Client: The target is a transposase IS200-like domain-containing protein: MSDLIHDRTTVYSIGYHIVWSVKYRKDVLIGKVEKSLKQILIDIANEKEFIIKEMEIMSDSVHLFVSAKPKYSPSYIYKMLKGISGRRLFIKYPGLKKKLYKGHLWNLQTYVETVGHISEDTIERYIQDQKKK

The starting nanobody, numbered sequentially rather than by an antibody scheme, is: QVQLQESGGGLVQAGGSLRLSCAASGSISSLNIMGWYRQAPGKQRELVAAIDVDGITNYANSVKGRFTISRDNAANTVYLQMNSLKPEDTAVYYCNVLDFRGDVAEGEYWGQGTQVTVSS

Co-folded model of the target and the binder:
Amino acid sequence: MSDLIHDRTTVYSIGYHIVWSVKYRKDVLIGKVEKSLKQILIDIANEKEFIIKEMEIMSDSVHLFVSAKPKYSPSYIYKMLKGISGRRLFIKYPGLKKKLYKGHLWNLQTYVETVGHISEDTIERYIQDQKKK
Amino acid sequence: QVQLQESGGGLVQAGGSLRLSCAASGSISSLNIMGWYRQAPGKQRELVAAIDVDGITNYANSVKGRFTISRDNAANTVYLQMNSLKPEDTAVYYCNVLDFRGDVAEGEYWGQGTQVTVSS
């Protein structure tokens, strides 16, 4: 008798390489702003159940390797990370907007590449095929 | 157009407390940051505290533990509870609203200011 009836692998998370830039490539992500943005992105990820596996913040761009459950679309992930981080930077650095054109921090375009699936042991047991008696 | 109405300033002895409030009226989005800045004579205007619609706050180091910012989203009103006041807190306090459309800071509004004076 085959024991293969139990499993499907439930995809626990999908990995994404995400990149976006400061509007007009302004070099504003430096010093205290860069340090704060790192922490802000970590906080957002924790709140939204995203896992940041790698992060590099350049003076004018953000580069992330993020994993998240399949129920979260890539556009949801980067919209949360970009939108919330922009507003939180403005709350922490009110003078930041003087360095920006018309209040735009982030470029509209976001690069997203799916990098792979990360399977996790599915504890959602298949209800065993025990026949009811 | 957004109008800001501040209240709660005044004269108080050191160690005392004051509560500032600021109500925003007019066309304001559901995404905004409300806050308080202050300016003492001969000094630059500085952030005191700010709060967004989700309750995320930022405080100047000089007021942490003594001041508490809060907001009522339904009333578009921000409050600043100022405890353990010191003479160096003496300043004009300004309400500020930064209004957002998406991730763009589209409008910024200031109140007229309310004087806070802390006597020795």
């Amino acid at each position: 008798m085959s024991d293969l009836i139990h499993d499907r692998t439930t995809v626990y998370s999908i990995g994404y390489h995400i990149v976006w830039s400061v509007k007009y490539r302004k070099d504003v992500l430096i010093g205290k702003v860069e340090k704060s943005l790192k922490q802000i992105l970590i906080d957002i990820a924790n709140e939204k159940e995203f896992i940041i596996k790698e992060m590099e913040i350049m003076s004018d761009s953000v580069h992330l390797f993020v994993s998240a459950k399949p129920k979260y679309s890539p556009s949801y992930i980067y919209k949360m990370l970009k939108g919330i981080s922009g507003r939180r930077l403005f709350i922490k650095y009110p003078g930041l907007k003087k360095k920006l054109y018309k209040g735009h921090l982030w470029n509209l375009q976001t690069y997203v590449e799916t990098v792979g699936h990360i399977s996790e042991d599915t504890i959602e047991r298949y209800i065993q095929d025990q026949k009811k008696k | 157009q957004v109008q800001l109405q501040e209240s709660g300033g005044g004269l108080v002895q050191a160690g005392g407390s004051l509560r500032l409030s600021c109500a925003a009226s007019g066309s304001i989005s559901s995404l905004n940051i409300m806050g308080w800045y202050r300016q003492a004579p001969g000094k630059q205007r500085e952030l005191v505290a700010a709060i967004d619609v989700d309750g995320i706050t930022n405080y100047a180091n000089s007021v942490k533990g003594r001041f508490t910012i809060s907001r009522d989203n339904a009333a578009n009103t921000v409050y600043l509870q100022m405890n353990s006041l010191k003479p160096e807190d003496t300043a004009v306090y300004y309400c500020n609203v930064l209004d957002f459309r998406g991730d763009v800071a589209e409008g910024e509004y200031w109140g007229q200011g309310t004087q806070v004076t802390v006597s020795s």

Consultant: Every structure and binding outcome here is a computer prediction, not a measurement.

Client: Does I33R/L98A make the nanobody a weaker binder?

Consultant: Yes, it is predicted to be weaker. Originally, Ile33 in CDR1 rests on the target's Phe90 and Ile91, and Leu98 in CDR3 on its Phe90 and Lys97. The variant has no reliable pose. Adding charge and removing bulk may both undermine this hydrophobic patch, but their effects cannot be separated.

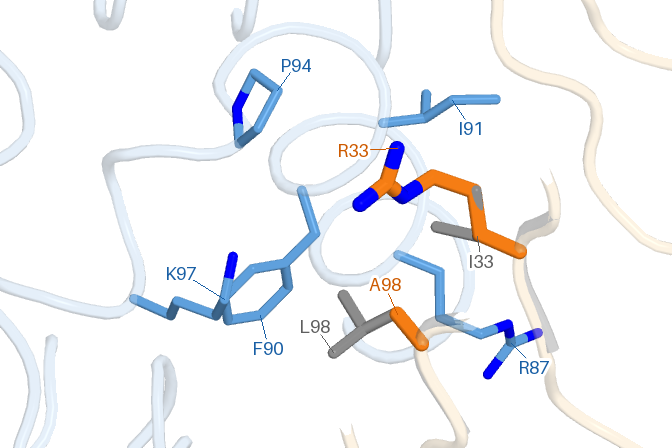
I33R/L98A overlaid on the earlier pose near target Phe90, Ile91 and Lys97, with old side chains gray, new ones orange and target residues blue. Only one of the repeated predictions is pictured each time, with dashes for its possible hydrogen bonds; the text follows the consensus of the predictions, so the two can differ.

Client: Would L31T/I33Q/N58S be considered affinity-maturing?

Consultant: No, predicted affinity erodes sharply, and the model cannot place the binder with confidence. Besides Ile33, this replaces CDR1's Leu31, which lies against target Arg87, and CDR2's Asn58, which touches target Ile91 and Lys92 and hydrogen-bonds to the Ile91 backbone. Smaller or more polar residues probably cover this helix less well.

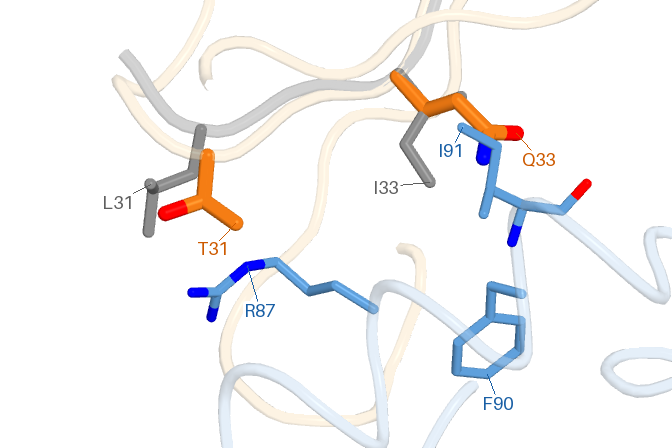
I33Q and L31T overlaid on the earlier pose beside target Arg87, Phe90 and Ile91.

Client: Does A50G outperform the incumbent?

Consultant: No, it is predicted to underperform. Ala50 in CDR2 sets its methyl group against target Ile91, which glycine hardly reaches. A salt bridge appears between binder Asp54 and target Arg88, but apparently does not make up for the lost packing.

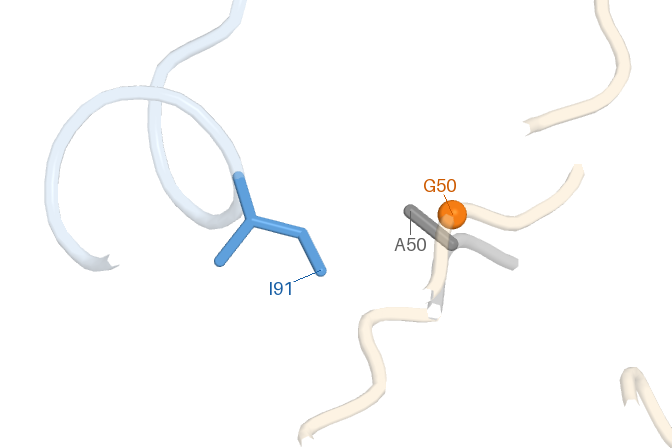
A50G beside target Ile91.

Client: Does L98G weaken binding?

Consultant: Yes, the prediction is much weaker, with no dependable pose. Glycine removes the side chain that meets target Phe90 and Lys97, and loosens the backbone too. The starting design seems to rely on that leucine.

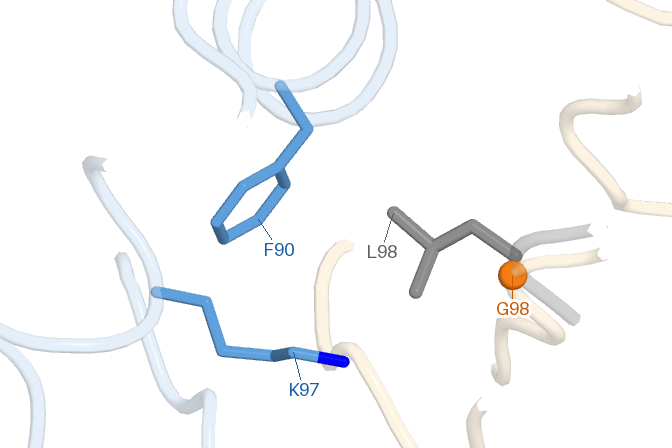
L98G near target Phe90 and Lys97.

Client: Would I33P mature affinity?

Consultant: No, computed affinity falls steeply, and the binder's placement becomes uncertain. Proline lacks isoleucine's reach toward target Phe90 and Ile91, and may distort CDR1. We stay with the starting design.

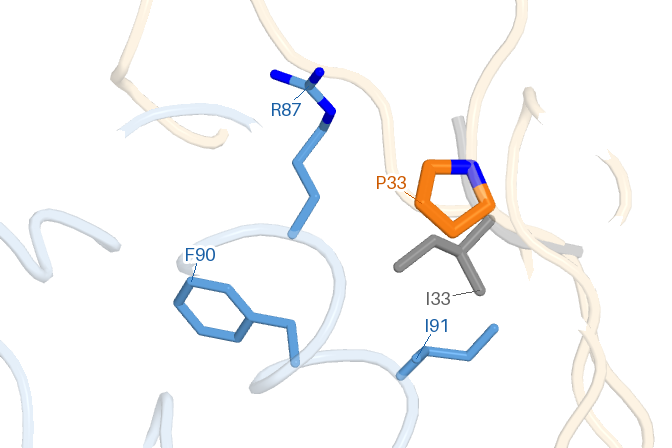
I33P overlaid on the earlier pose near target Arg87, Phe90 and Ile91.

Client: Is it correct that D103Y/A105M outperforms the incumbent?

Consultant: Correct; it is predicted to bind better and becomes the incumbent. In CDR3, Asp103 only skims the target, whereas Tyr103 lies against its Lys82, Trp106 and Leu108 and hydrogen-bonds to the Leu108 backbone. Met105 touches the target's Gly103, giving up alanine's backbone hydrogen bond there and its contact with Phe90. Binder Ile33 and Leu98 also leave Phe90. The aromatic ring filling an underused site is a plausible cause, though neither edit is tested alone.

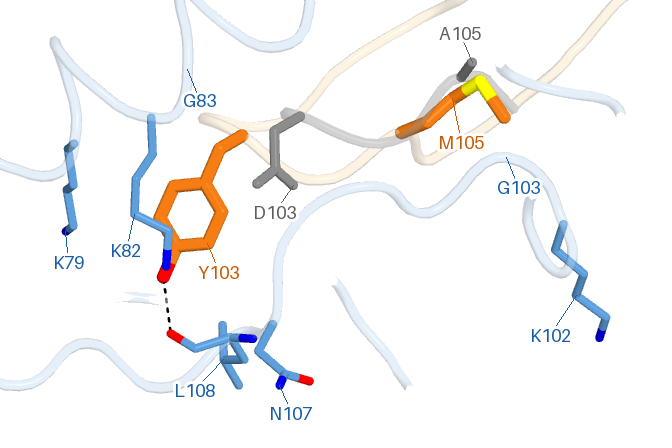
D103Y/A105M with target Lys82, Gly103, Asn107 and Leu108.

Client: Does N58P make it a weaker binder?

Consultant: Yes, modelled binding weakens. Proline still touches target Ile91 but cannot donate asparagine's hydrogen bond to its backbone. The pose shifts and, despite some new contacts, binder Leu47 leaves target Pro94 and binder Gly102 loses its backbone hydrogen bond to target Arg87. The cost may lie in that wider rearrangement.

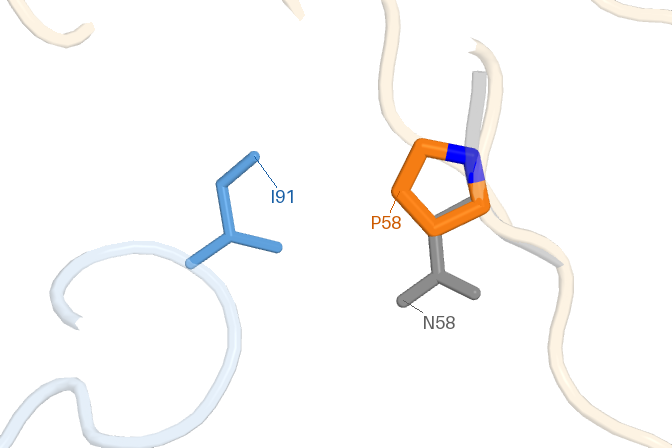
N58P beside target Ile91, with the old binder overlaid on the new pose.

Client: Would L31D/I56W/L98G count as affinity-maturing?

Consultant: Yes, it matures predicted affinity, and all three edits carry forward. Asp31 keeps leucine's contact with target Arg87 and adds a salt bridge. In CDR2, Trp56 covers target Arg88 and Ile91, which isoleucine only brushes in the preceding design. Gly98 makes no lasting contact. The pose shifts, pairing binder Asp52 with target Arg88 and breaking binder Asn58's hydrogen bond.

Acidic and aromatic side chains suit these arginines, though no edit can take sole credit. L98G, so costly alone, may be tolerated because the leucine has already left target Phe90 and other contacts now hold the binder.

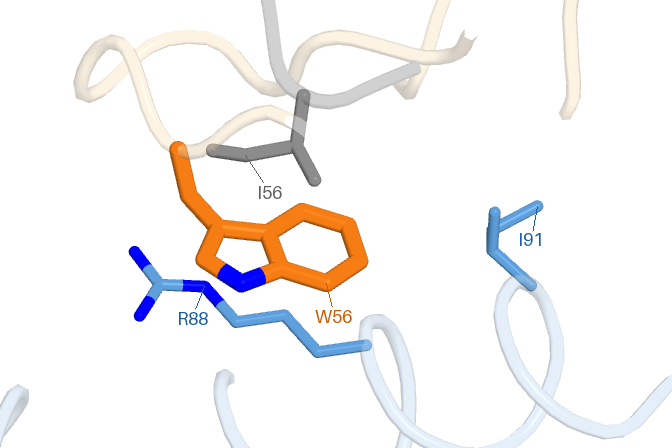
I56W beside target Arg88 and Ile91.

Client: Does F100A/G102A outperform the incumbent?

Consultant: No, it underperforms in the prediction. In CDR3, Phe100 leans on target Arg87 and Gly102 hydrogen-bonds to it through the backbone; the alanines scarcely touch it. Binder Asp99 picks up a backbone hydrogen bond to Arg87, but the salt bridges from binder Asp31 to Arg87 and binder Glu108 to target Lys97 disappear. Together, the edits seem to dismantle the cradle around that arginine.

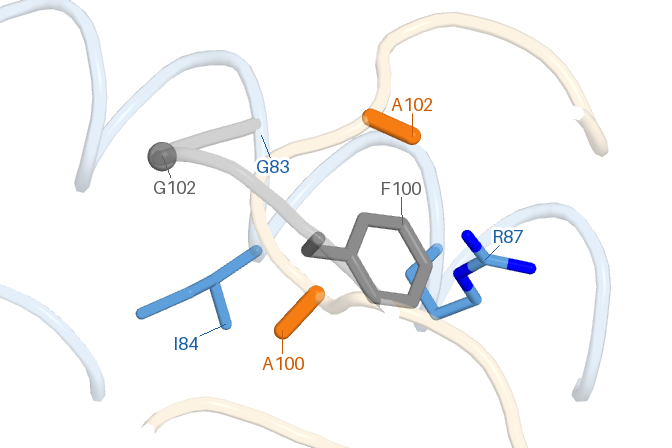
F100A/G102A near target Gly83, Ile84 and Arg87, with the old binder overlaid on the new pose.

Client: Is the D54G design a weaker binder?

Consultant: Yes, it is expected to be weaker. Asp54 in CDR2 forms a salt bridge with target Lys48 while sitting near the like-charged Glu47. Glycine has no stable contact. The attraction may outweigh the repulsion, or glycine may make the loop too flexible.

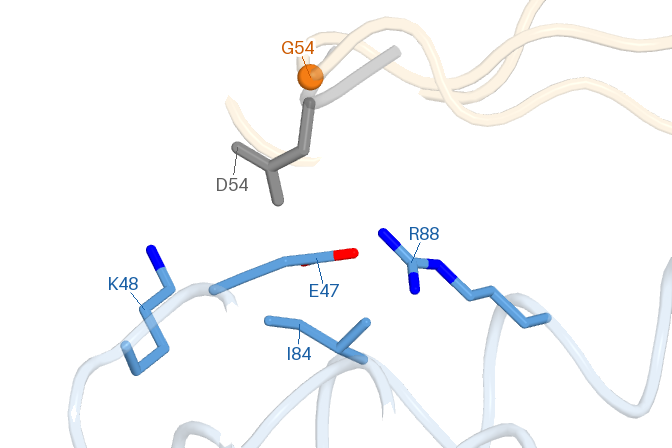
D54G near target Glu47, Lys48 and Arg88.

Client: Would A50G be affinity-maturing on the current incumbent?

Consultant: Yes, predicted affinity improves, and the edit is kept. Ala50 now only grazes target Ile91, as does glycine, so there is little to lose. Binder Ile33 regains target Phe90, and framework residues Tyr37 and Leu47 settle on target Pro94, although binder Asp54 parts from target Lys48. Removing the methyl may let this face seat better in the shifted pose, whereas in the starting pose it supplied useful packing.

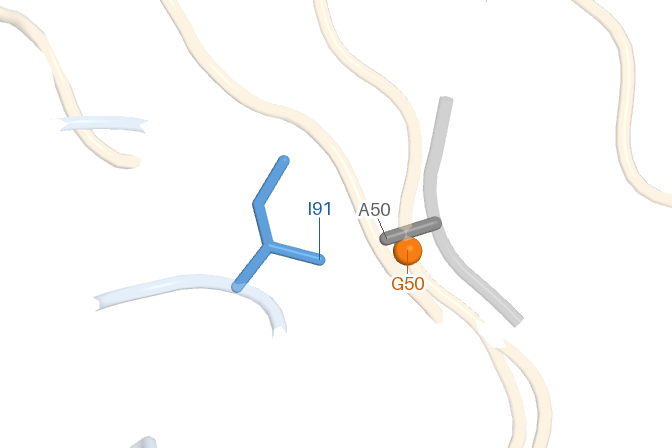
A50G in the later design, beside target Ile91.

Client: Does D31N/W56Y/Y103E outperform the incumbent?

Consultant: No, it is predicted to underperform badly. Asn31 reduces the salt bridge with target Arg87 to a hydrogen bond. Tyr56 holds target Arg88 and Ile91 but misses Ile40, which tryptophan reaches. Glu103 forms a salt bridge with target Lys82 but loses tyrosine's contact with target Gly83 and its hydrogen bond, by now to the target's Asn107 backbone. Binder Asp52 and Asp54 also pair with Arg87, so extra salt bridges apparently cannot replace the lost fit.

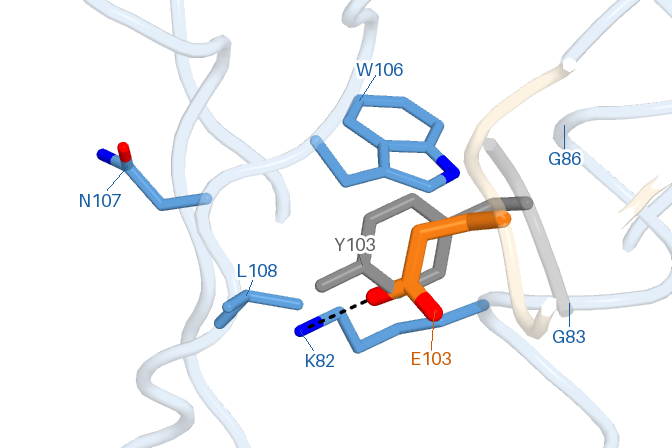
Y103E with target Lys82, Gly83, Trp106 and Asn107.

Client: Does D31I/W56V weaken the binder?

Consultant: Yes, greatly, according to the model, which finds no trustworthy pose. Isoleucine cannot pair with the charge of target Arg87, and valine is probably too small to span target Ile40, Arg88 and Ile91. Either loss could be responsible.

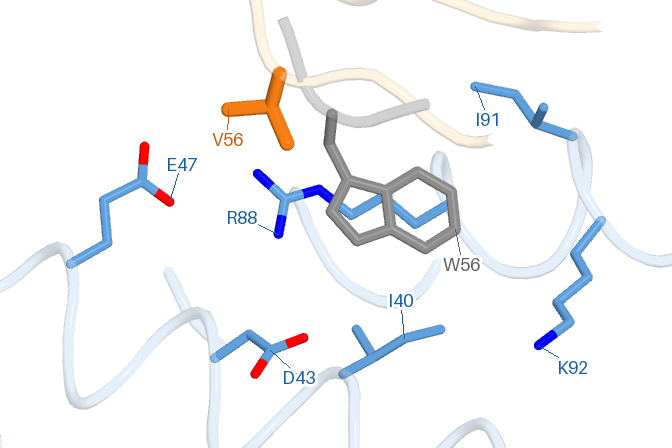
W56V near target Ile40, Arg88 and Ile91.

Client: Would I51G/D52I/Y103F be considered affinity-maturing?

Consultant: No, it erodes predicted affinity severely. CDR2 position 51 hardly meets the target before or after, though glycine could destabilize the strand. Ile52 trades the salt bridge with target Arg88 for packing on Arg87 and Ile91. Phe103 stays on target Lys82 and Gly83, exchanges Trp106 for Lys79 and Leu108, and lacks the hydrogen bond to Asn107. Binder Asp31 also loses its salt bridge, and Trp56 leaves target Ile40. Added hydrophobic contact seems a poor substitute for these interactions.

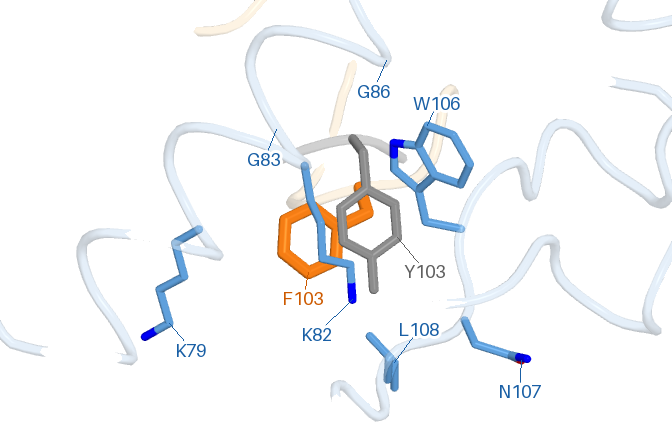
Y103F with target Lys79, Lys82, Gly83, Asn107 and Leu108.

Client: Is it correct that F100E outperforms the incumbent?

Consultant: Incorrect; computed binding is far worse. Phe100 lies against both Arg87 and Phe90 of the target. Glutamate keeps only the Arg87 contact, and forms no salt bridge. Despite new contacts from binder Tyr103 and Met105, the hydrogen bonds from Gly102 to target Arg87 and Tyr103 to target Asn107 are lost. This site appears to need the ring more than an opposite charge.

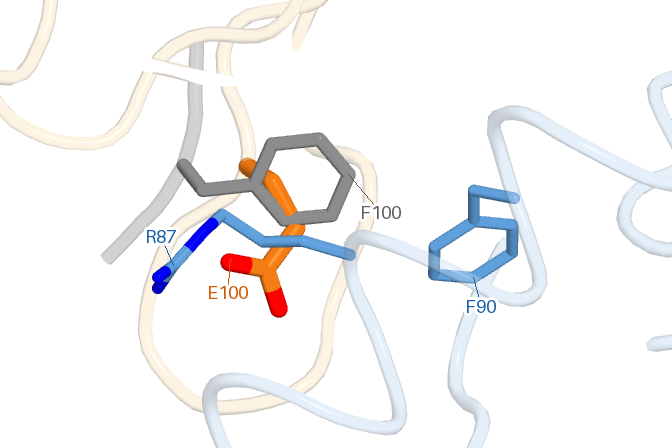
F100E beside target Arg87 and Phe90.

Client: Which design is best overall?

Consultant: The one carrying L31D/A50G/I56W/L98G/D103Y/A105M. It is predicted to bind far better than the start, with a confidently modelled interface: QVQLQESGGGLVQAGGSLRLSCAASGSISSDNIMGWYRQAPGKQRELVAGIDVDGWTNYANSVKGRFTISRDNAANTVYLQMNSLKPEDTAVYYCNVGDFRGYVMEGEYWGQGTQVTVSS

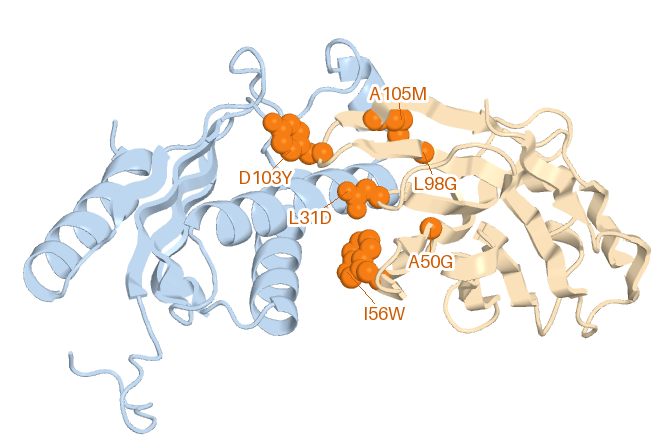
The final complex, with the target pale blue, the binder pale orange and side chains that differ from the start as orange spheres.

Client: What does this target want from a binder?

Consultant: The predictions favor a close fit to the target helix bearing Arg87, Arg88, Phe90 and Ile91, with hydrophobic side chains in the middle and acidic ones around them. On the binder, that means isoleucine at 33, phenylalanine at 100 and a large aromatic at 56 that also reaches target Ile40. Binder Asp31 pairs with target Arg87, Asp52 and Asp54 with Arg88, and Glu108 with Lys97, while binder Gly102 offers its backbone to Arg87. Tyrosine at binder position 103 supplies both a ring for target Lys82 and Trp106 and a backbone hydrogen bond, and the framework's Tyr37 and Leu47 cover target Pro94. Several of these preferences rest on combined edits or contacts alone, so they are tentative.

The predictions disfavor proline at binder positions 33 and 58, glycine at 54, shrinking the aromatics, and replacing them with acids merely because the target is positively charged nearby. Glycine at 50 or 98 fares well only once the rest of the interface has changed, so each edit needs judging in the design that will carry it.